Engineer: The target is large ribosomal subunit protein uL24 from Coxiella burnetii.

Target sequence: MAIKKIKKDDTVIVITGRDKGRQGKVLKVLPNSRLLVEGINLVKKHVKPNPNKNEQGGILERELSIHVSNVAIYNPAAKKADRVGIKTLEDGSKVRIFKSNGEVIDV

Starting minibinder: GDDEYYDEDDVEALASAIFGAMQDVYVEWLRQGIDLDDENISEAYKEKFITDALETAARNGHAKLMAKFSPRMRMRLARKVFRQWAKYHLQ

All structures and outcomes here are model predictions, not experimental results.

Is a variant with Y26->Q and V27->M expected to keep, gain or lose binding?

Analyst: It is likely to lose binding, so the starting design remains the baseline. The edits replace an aromatic ring and a branched side chain in binder helix 1 with flexible ones. Neither design has a reliable placement on the target, so contacts cannot explain the loss.

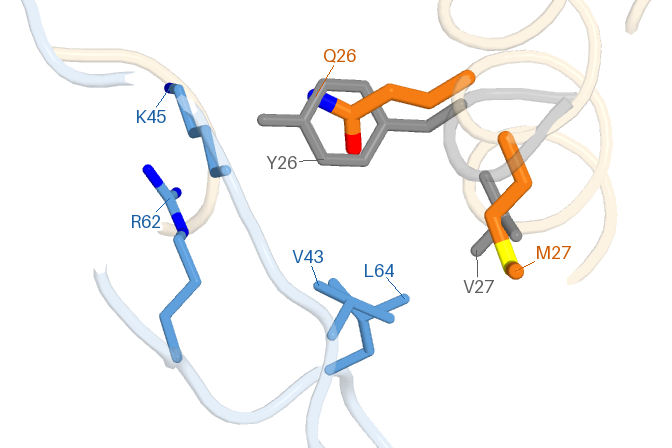
Y26->Q and V27->M near target V43, K45, R62 and L64, with old side chains gray, new ones orange and target residues blue. Only one of the repeated predictions is pictured each time, with dashes for its possible hydrogen bonds; some don't hold up in repeat predictions, and the text doesn't count them.

Engineer: True or false: Q23->A strengthens binding.

Analyst: False; predicted binding gets weaker, and the edit is dropped. Alanine removes a polar amide from helix 1, but with both poses uncertain, no particular contact can be blamed.

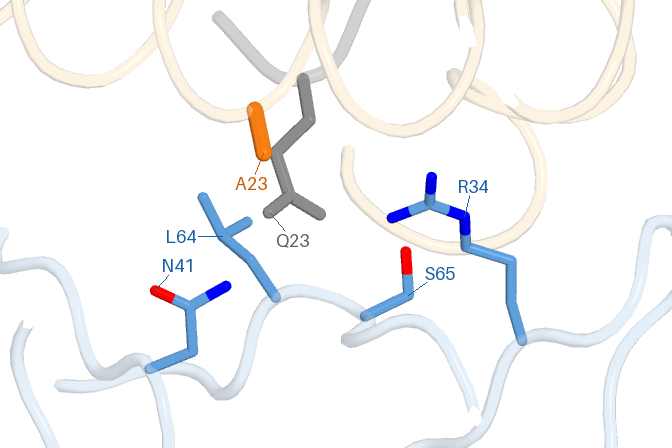
Q23->A near target R34, N41, L64 and S65.

Engineer: Tell me if Q23->D with H89->M compromises binding.

Analyst: It doesn't; predicted binding strengthens, and this becomes the baseline. A credible pose appears, with binder D23 against target L64 and hydrogen bonded to the backbone and side chain of target S65. Binder M89, in helix 4, rests on target L36 and L64. A carboxylate suits those hydrogen bond donors and methionine suits the leucines, so either edit could contribute.

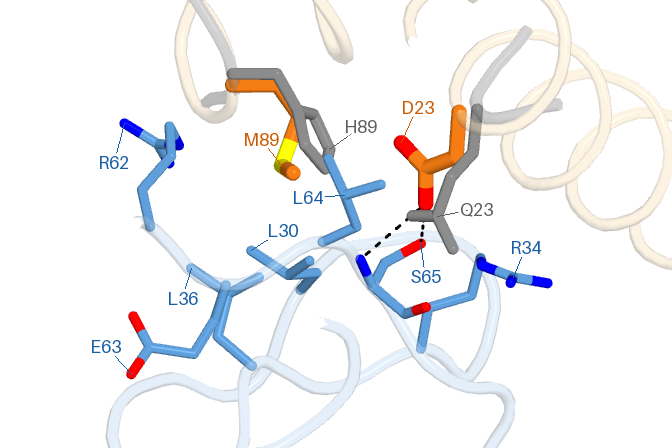
Q23->D and H89->M near target L36, L64 and S65.

Engineer: Explain briefly how the reversal M89->H changes binding.

Analyst: It probably erodes predicted binding, so M89 stays. Histidine gives up the leucine contacts and makes a backbone hydrogen bond to target K45. Binder Y26 also engages that lysine, binder D35 moves its salt bridge from there to target K48, and binder Y88 leaves target K28 and L30. The lost helix 4 packing may outweigh the gains.

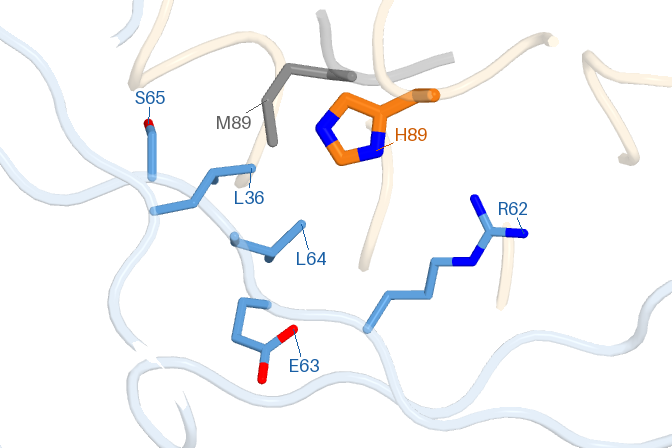
M89->H near target L36, R62 and L64.

Engineer: Could you tell me whether Q84->V improves affinity?

Analyst: No, predicted affinity drops, and Q84 is kept. This helix 4 glutamine lies against target P31 and hydrogen bonds to target N32. Valine's side chain cannot make that bond and is less suited to a helix, which may be why the pose becomes uncertain.

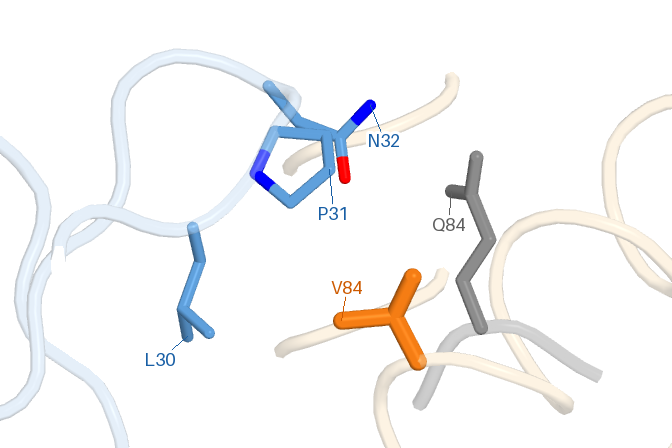
Q84->V near target L30, P31 and N32.

Engineer: Should A15->G with D23->N keep, gain or lose binding?

Analyst: It is expected to lose a great deal, and the baseline stands. In helix 1, binder A15 only grazes target N32, while D23 bonds to target S65. The variant has no dependable pose. Glycine may loosen the helix, and asparagine removes a charge, but this step cannot separate the effects.

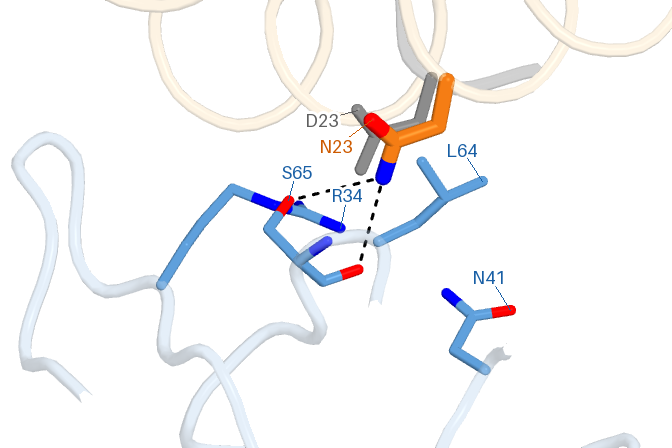
D23->N near target R34, L64 and S65.

Engineer: True or false: F19->W with D23->N strengthens binding.

Analyst: False; modelled binding gets far weaker, and neither edit is kept. Binder F19, in helix 1, sits against target L30, R34 and S65, and D23 shares that serine. Enlarging the ring while altering its neighbor may disturb this patch, though the new placement is too uncertain to tell.

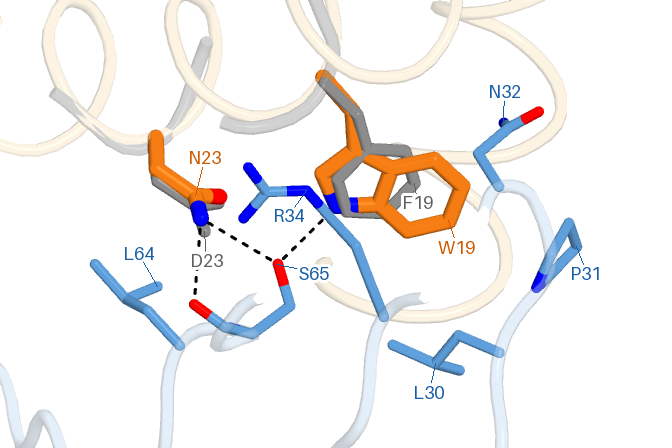
F19->W and D23->N near target L30, R34, L64 and S65.

Engineer: Tell me if Y26->W with D38->L compromises binding.

Analyst: Yes, predicted binding is compromised, so both are dropped. Binder Y26, in helix 1, only brushes target V43, K45 and L64, and the binder's loop residue D38 has no lasting contact. The variant lacks a clear pose, which such light contacts do little to explain.

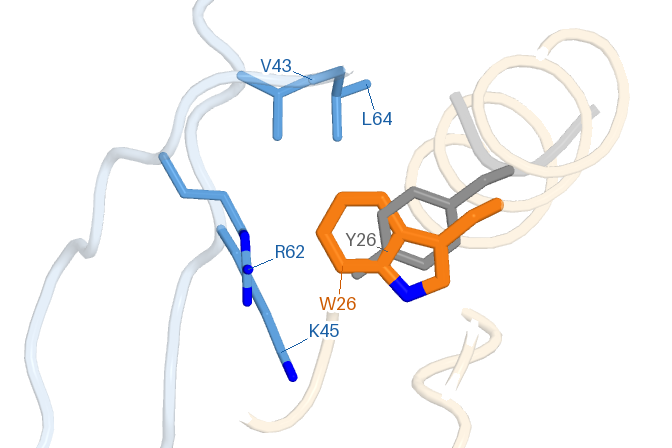
Y26->W near target V43, K45, R62 and L64.

Engineer: How does K48->A in the binder change binding?

Analyst: It leaves predicted binding about as is, and the baseline is unchanged. Neither side chain at this helix 2 position steadily touches the target. Elsewhere, binder E12 gains contact with target N32 and S33, and binder Y26 bonds to target R62, without evident benefit.

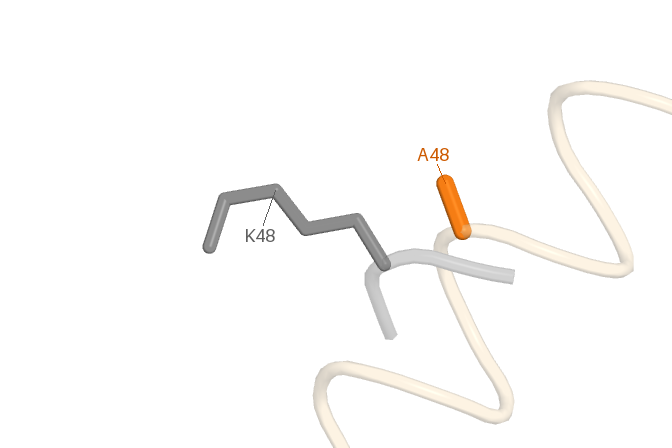
K48->A, with no target residue close enough to be drawn.

Engineer: Does S16->H improve affinity?

Analyst: No, computed affinity drops sharply, and S16 stays. This helix 1 serine nestles against target N32 and hydrogen bonds to its backbone, while its own backbone bonds to target R34. So close an approach probably leaves no room for a ring, and the variant has no convincing pose.

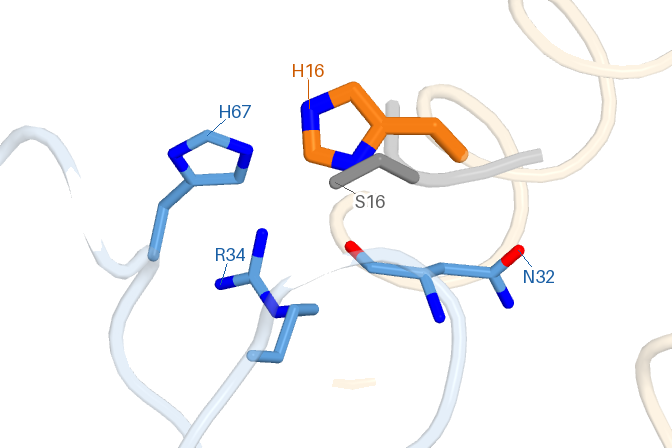
S16->H near target N32, R34 and H67.

Engineer: Is S16->L with G20->Y expected to keep, gain or lose binding?

Analyst: It is likely to lose binding heavily, so neither edit carries forward. Leucine removes the hydroxyl beside target N32. One helical turn along, tyrosine replaces a binder glycine that just reaches target R34. The pose becomes unreliable, plausibly through crowding at either position.

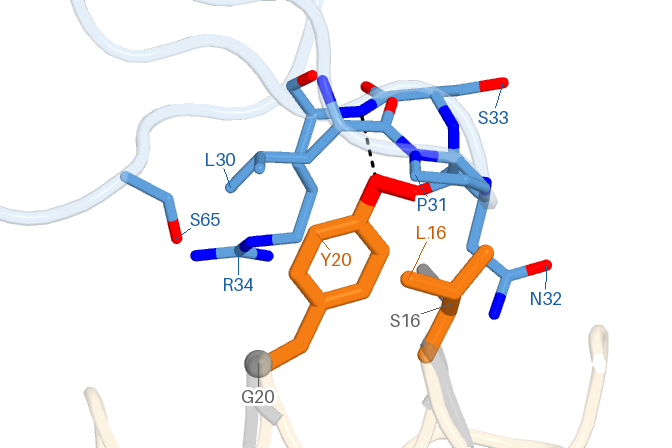
S16->L and G20->Y near target N32, S33 and R34, with the old binder laid onto the new pose.

Engineer: True or false: F19->W with M89->H strengthens binding.

Analyst: True, predicted binding improves, giving a new baseline. Binder W19 keeps target L30 and R34, reaches P31 and hydrogen bonds to S65. Binder H89 touches target L64 but lacks methionine's contact with L36. Since M89->H alone is probably unfavorable, tryptophan seems to supply the gain, perhaps through its broader ring and its NH donor.

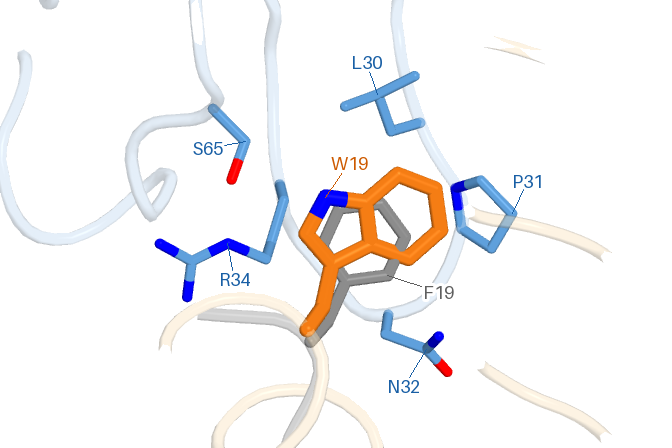
F19->W near target L30, P31, R34 and S65.

Engineer: Tell me if D23->N alone compromises binding on this baseline.

Analyst: No, predicted binding is intact, though D23 stays. Binder N23 retains target L64 and the bond to the S65 backbone, but loses the serine's side chain. Binder H89 now bonds to that serine, and W19 reaches target N32, while binder E12, A15 and S16 lose contacts at target N32 and S33. This variant differs from the much poorer F19->W, D23->N design only in having H89, so histidine may be compensating.

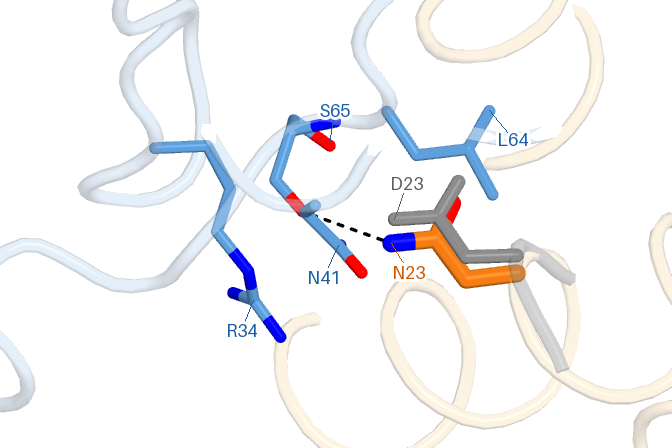
D23->N near target R34, N41, L64 and S65.

Engineer: Explain how W19->I changes binding.

Analyst: It severely erodes modelled binding, so W19 remains. Isoleucine is hydrophobic too, yet no trustworthy pose survives. The surface formed by target L30, P31 and R34 appears to need a broad, flat ring.

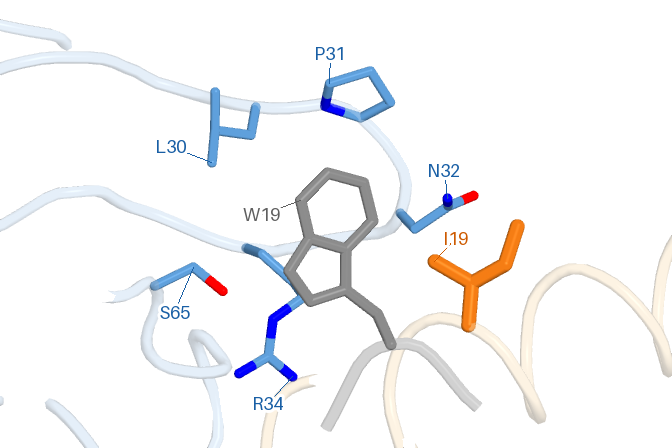
W19->I near target L30, P31, R34 and S65.

Engineer: Could you tell me whether W19->F with A86->Q improves affinity?

Analyst: No, predicted affinity drops, and the baseline holds. Phenylalanine still meets target L30, R34 and S65, but loses P31 and the hydrogen bond. Binder A15 leaves target N32, and binder Y26 trades target L64 for a bond to R62. Position 86, in helix 4, makes no stable contact either way, so the smaller ring is the likelier cause, although this step does not isolate it.

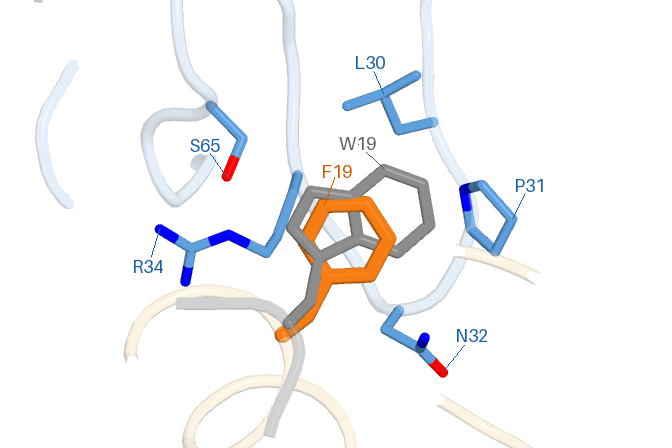
W19->F near target L30, P31, R34 and S65.

Engineer: Should W29->F keep, gain or lose binding?

Analyst: It is predicted to gain binding, and it becomes the baseline. Neither ring at this helix 1 position has a persistent target contact, so contacts do not explain the gain. An effect on the binder's own fold is one possibility.

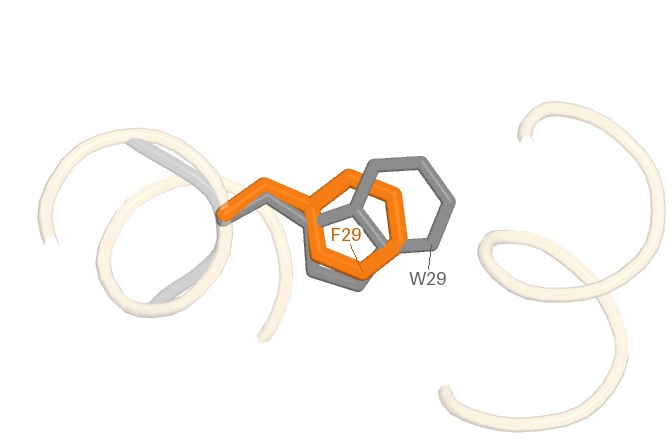
W29->F, with no target residue near enough to be drawn.

Engineer: True or false: S16->D with W19->F strengthens binding.

Analyst: False; computed binding gets far weaker, and both are dropped. Binder S16 hydrogen bonds to target N32 and R34, and W19 spans target L30, P31 and R34 while bonding to S65. The variant cannot be placed reliably. Aspartate may fit poorly despite the nearby arginine, and phenylalanine lacks the NH donor, so both could contribute.

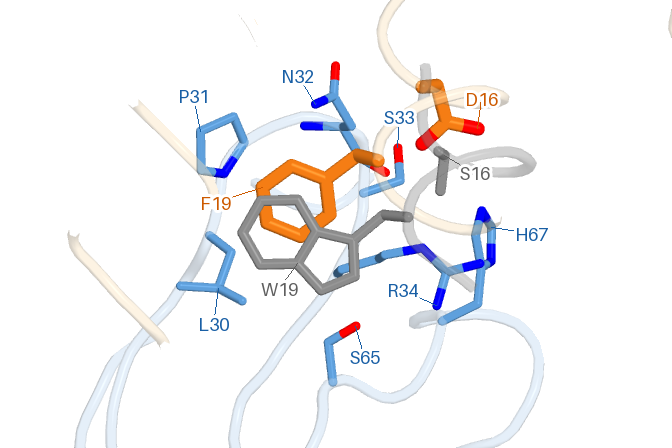
S16->D and W19->F near target L30, P31, N32, R34 and S65.

Engineer: Tell me if Y26->W with L77->I compromises binding.

Analyst: No, predicted binding is about the same, and the baseline stays. Binder W26 keeps target L64 and adds K45, while position 77 in helix 4 remains without steady contact. Binder S16 settles against target R34, and binder D35 and D38 form salt bridges with target K48. However, binder L30 loses target V43, and binder H89 loses target R62 and L64. These changes may cancel out.

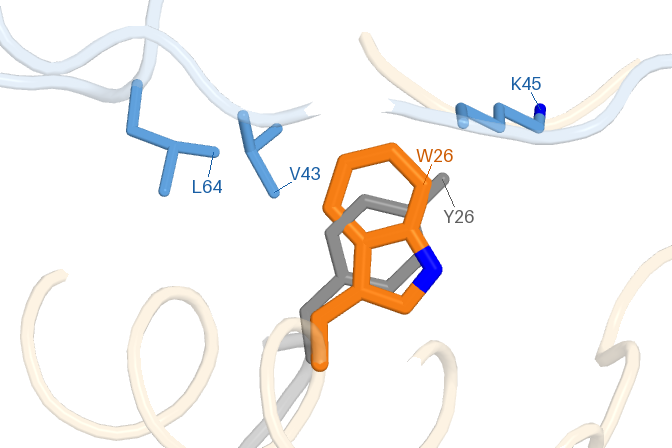
Y26->W near target V43, K45 and L64.

Engineer: Which design is best overall?

Analyst: The one carrying F19->W, Q23->D and W29->F, with position 89 back at histidine. It is predicted to bind far better than the start, with moderate confidence in its interface.

Final sequence: GDDEYYDEDDVEALASAIWGAMDDVYVEFLRQGIDLDDENISEAYKEKFITDALETAARNGHAKLMAKFSPRMRMRLARKVFRQWAKYHLQ

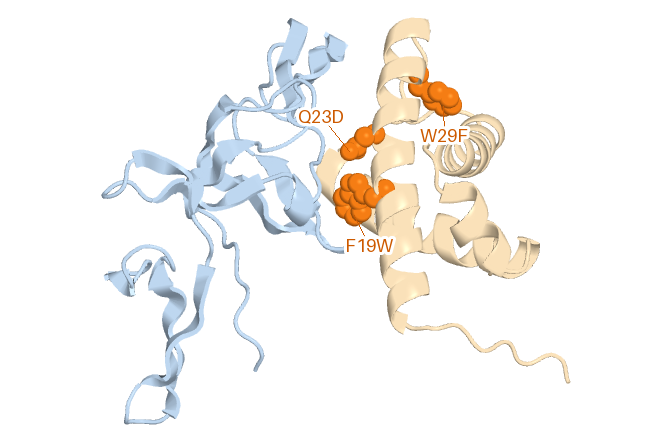
The final complex, with the target pale blue, the binder pale orange and side chains that differ from the start as orange spheres.

Engineer: What does this target want from a binder?

Analyst: The predictions favor an interface led by binder helix 1. They favor a small serine at 16 beside target N32 and R34, and tryptophan at 19 to cover target L30, P31 and R34 and bond to S65. At 23 they favor a short hydrogen bond acceptor facing target S65: aspartate, or asparagine when W19 and H89 are both present.

Binder helix 4 adds Q84 at target P31 and N32, Y88 across target K28, L30 and P31, and H89 at target R62 and L64, although methionine is probably better at 89 alongside F19. Binder Y26, V27 and L30 offer nonpolar surface to target L64, V43 and K45, and binder D37 pairs with that lysine. At 29, phenylalanine is favored over tryptophan despite having no steady contact.

The predictions argue against isoleucine at 19 and valine at 84. Every variant with a larger residue at 16 also fares much worse, though only histidine is tried alone. Extra contacts at the margins, even salt bridges, do not guarantee better predicted binding.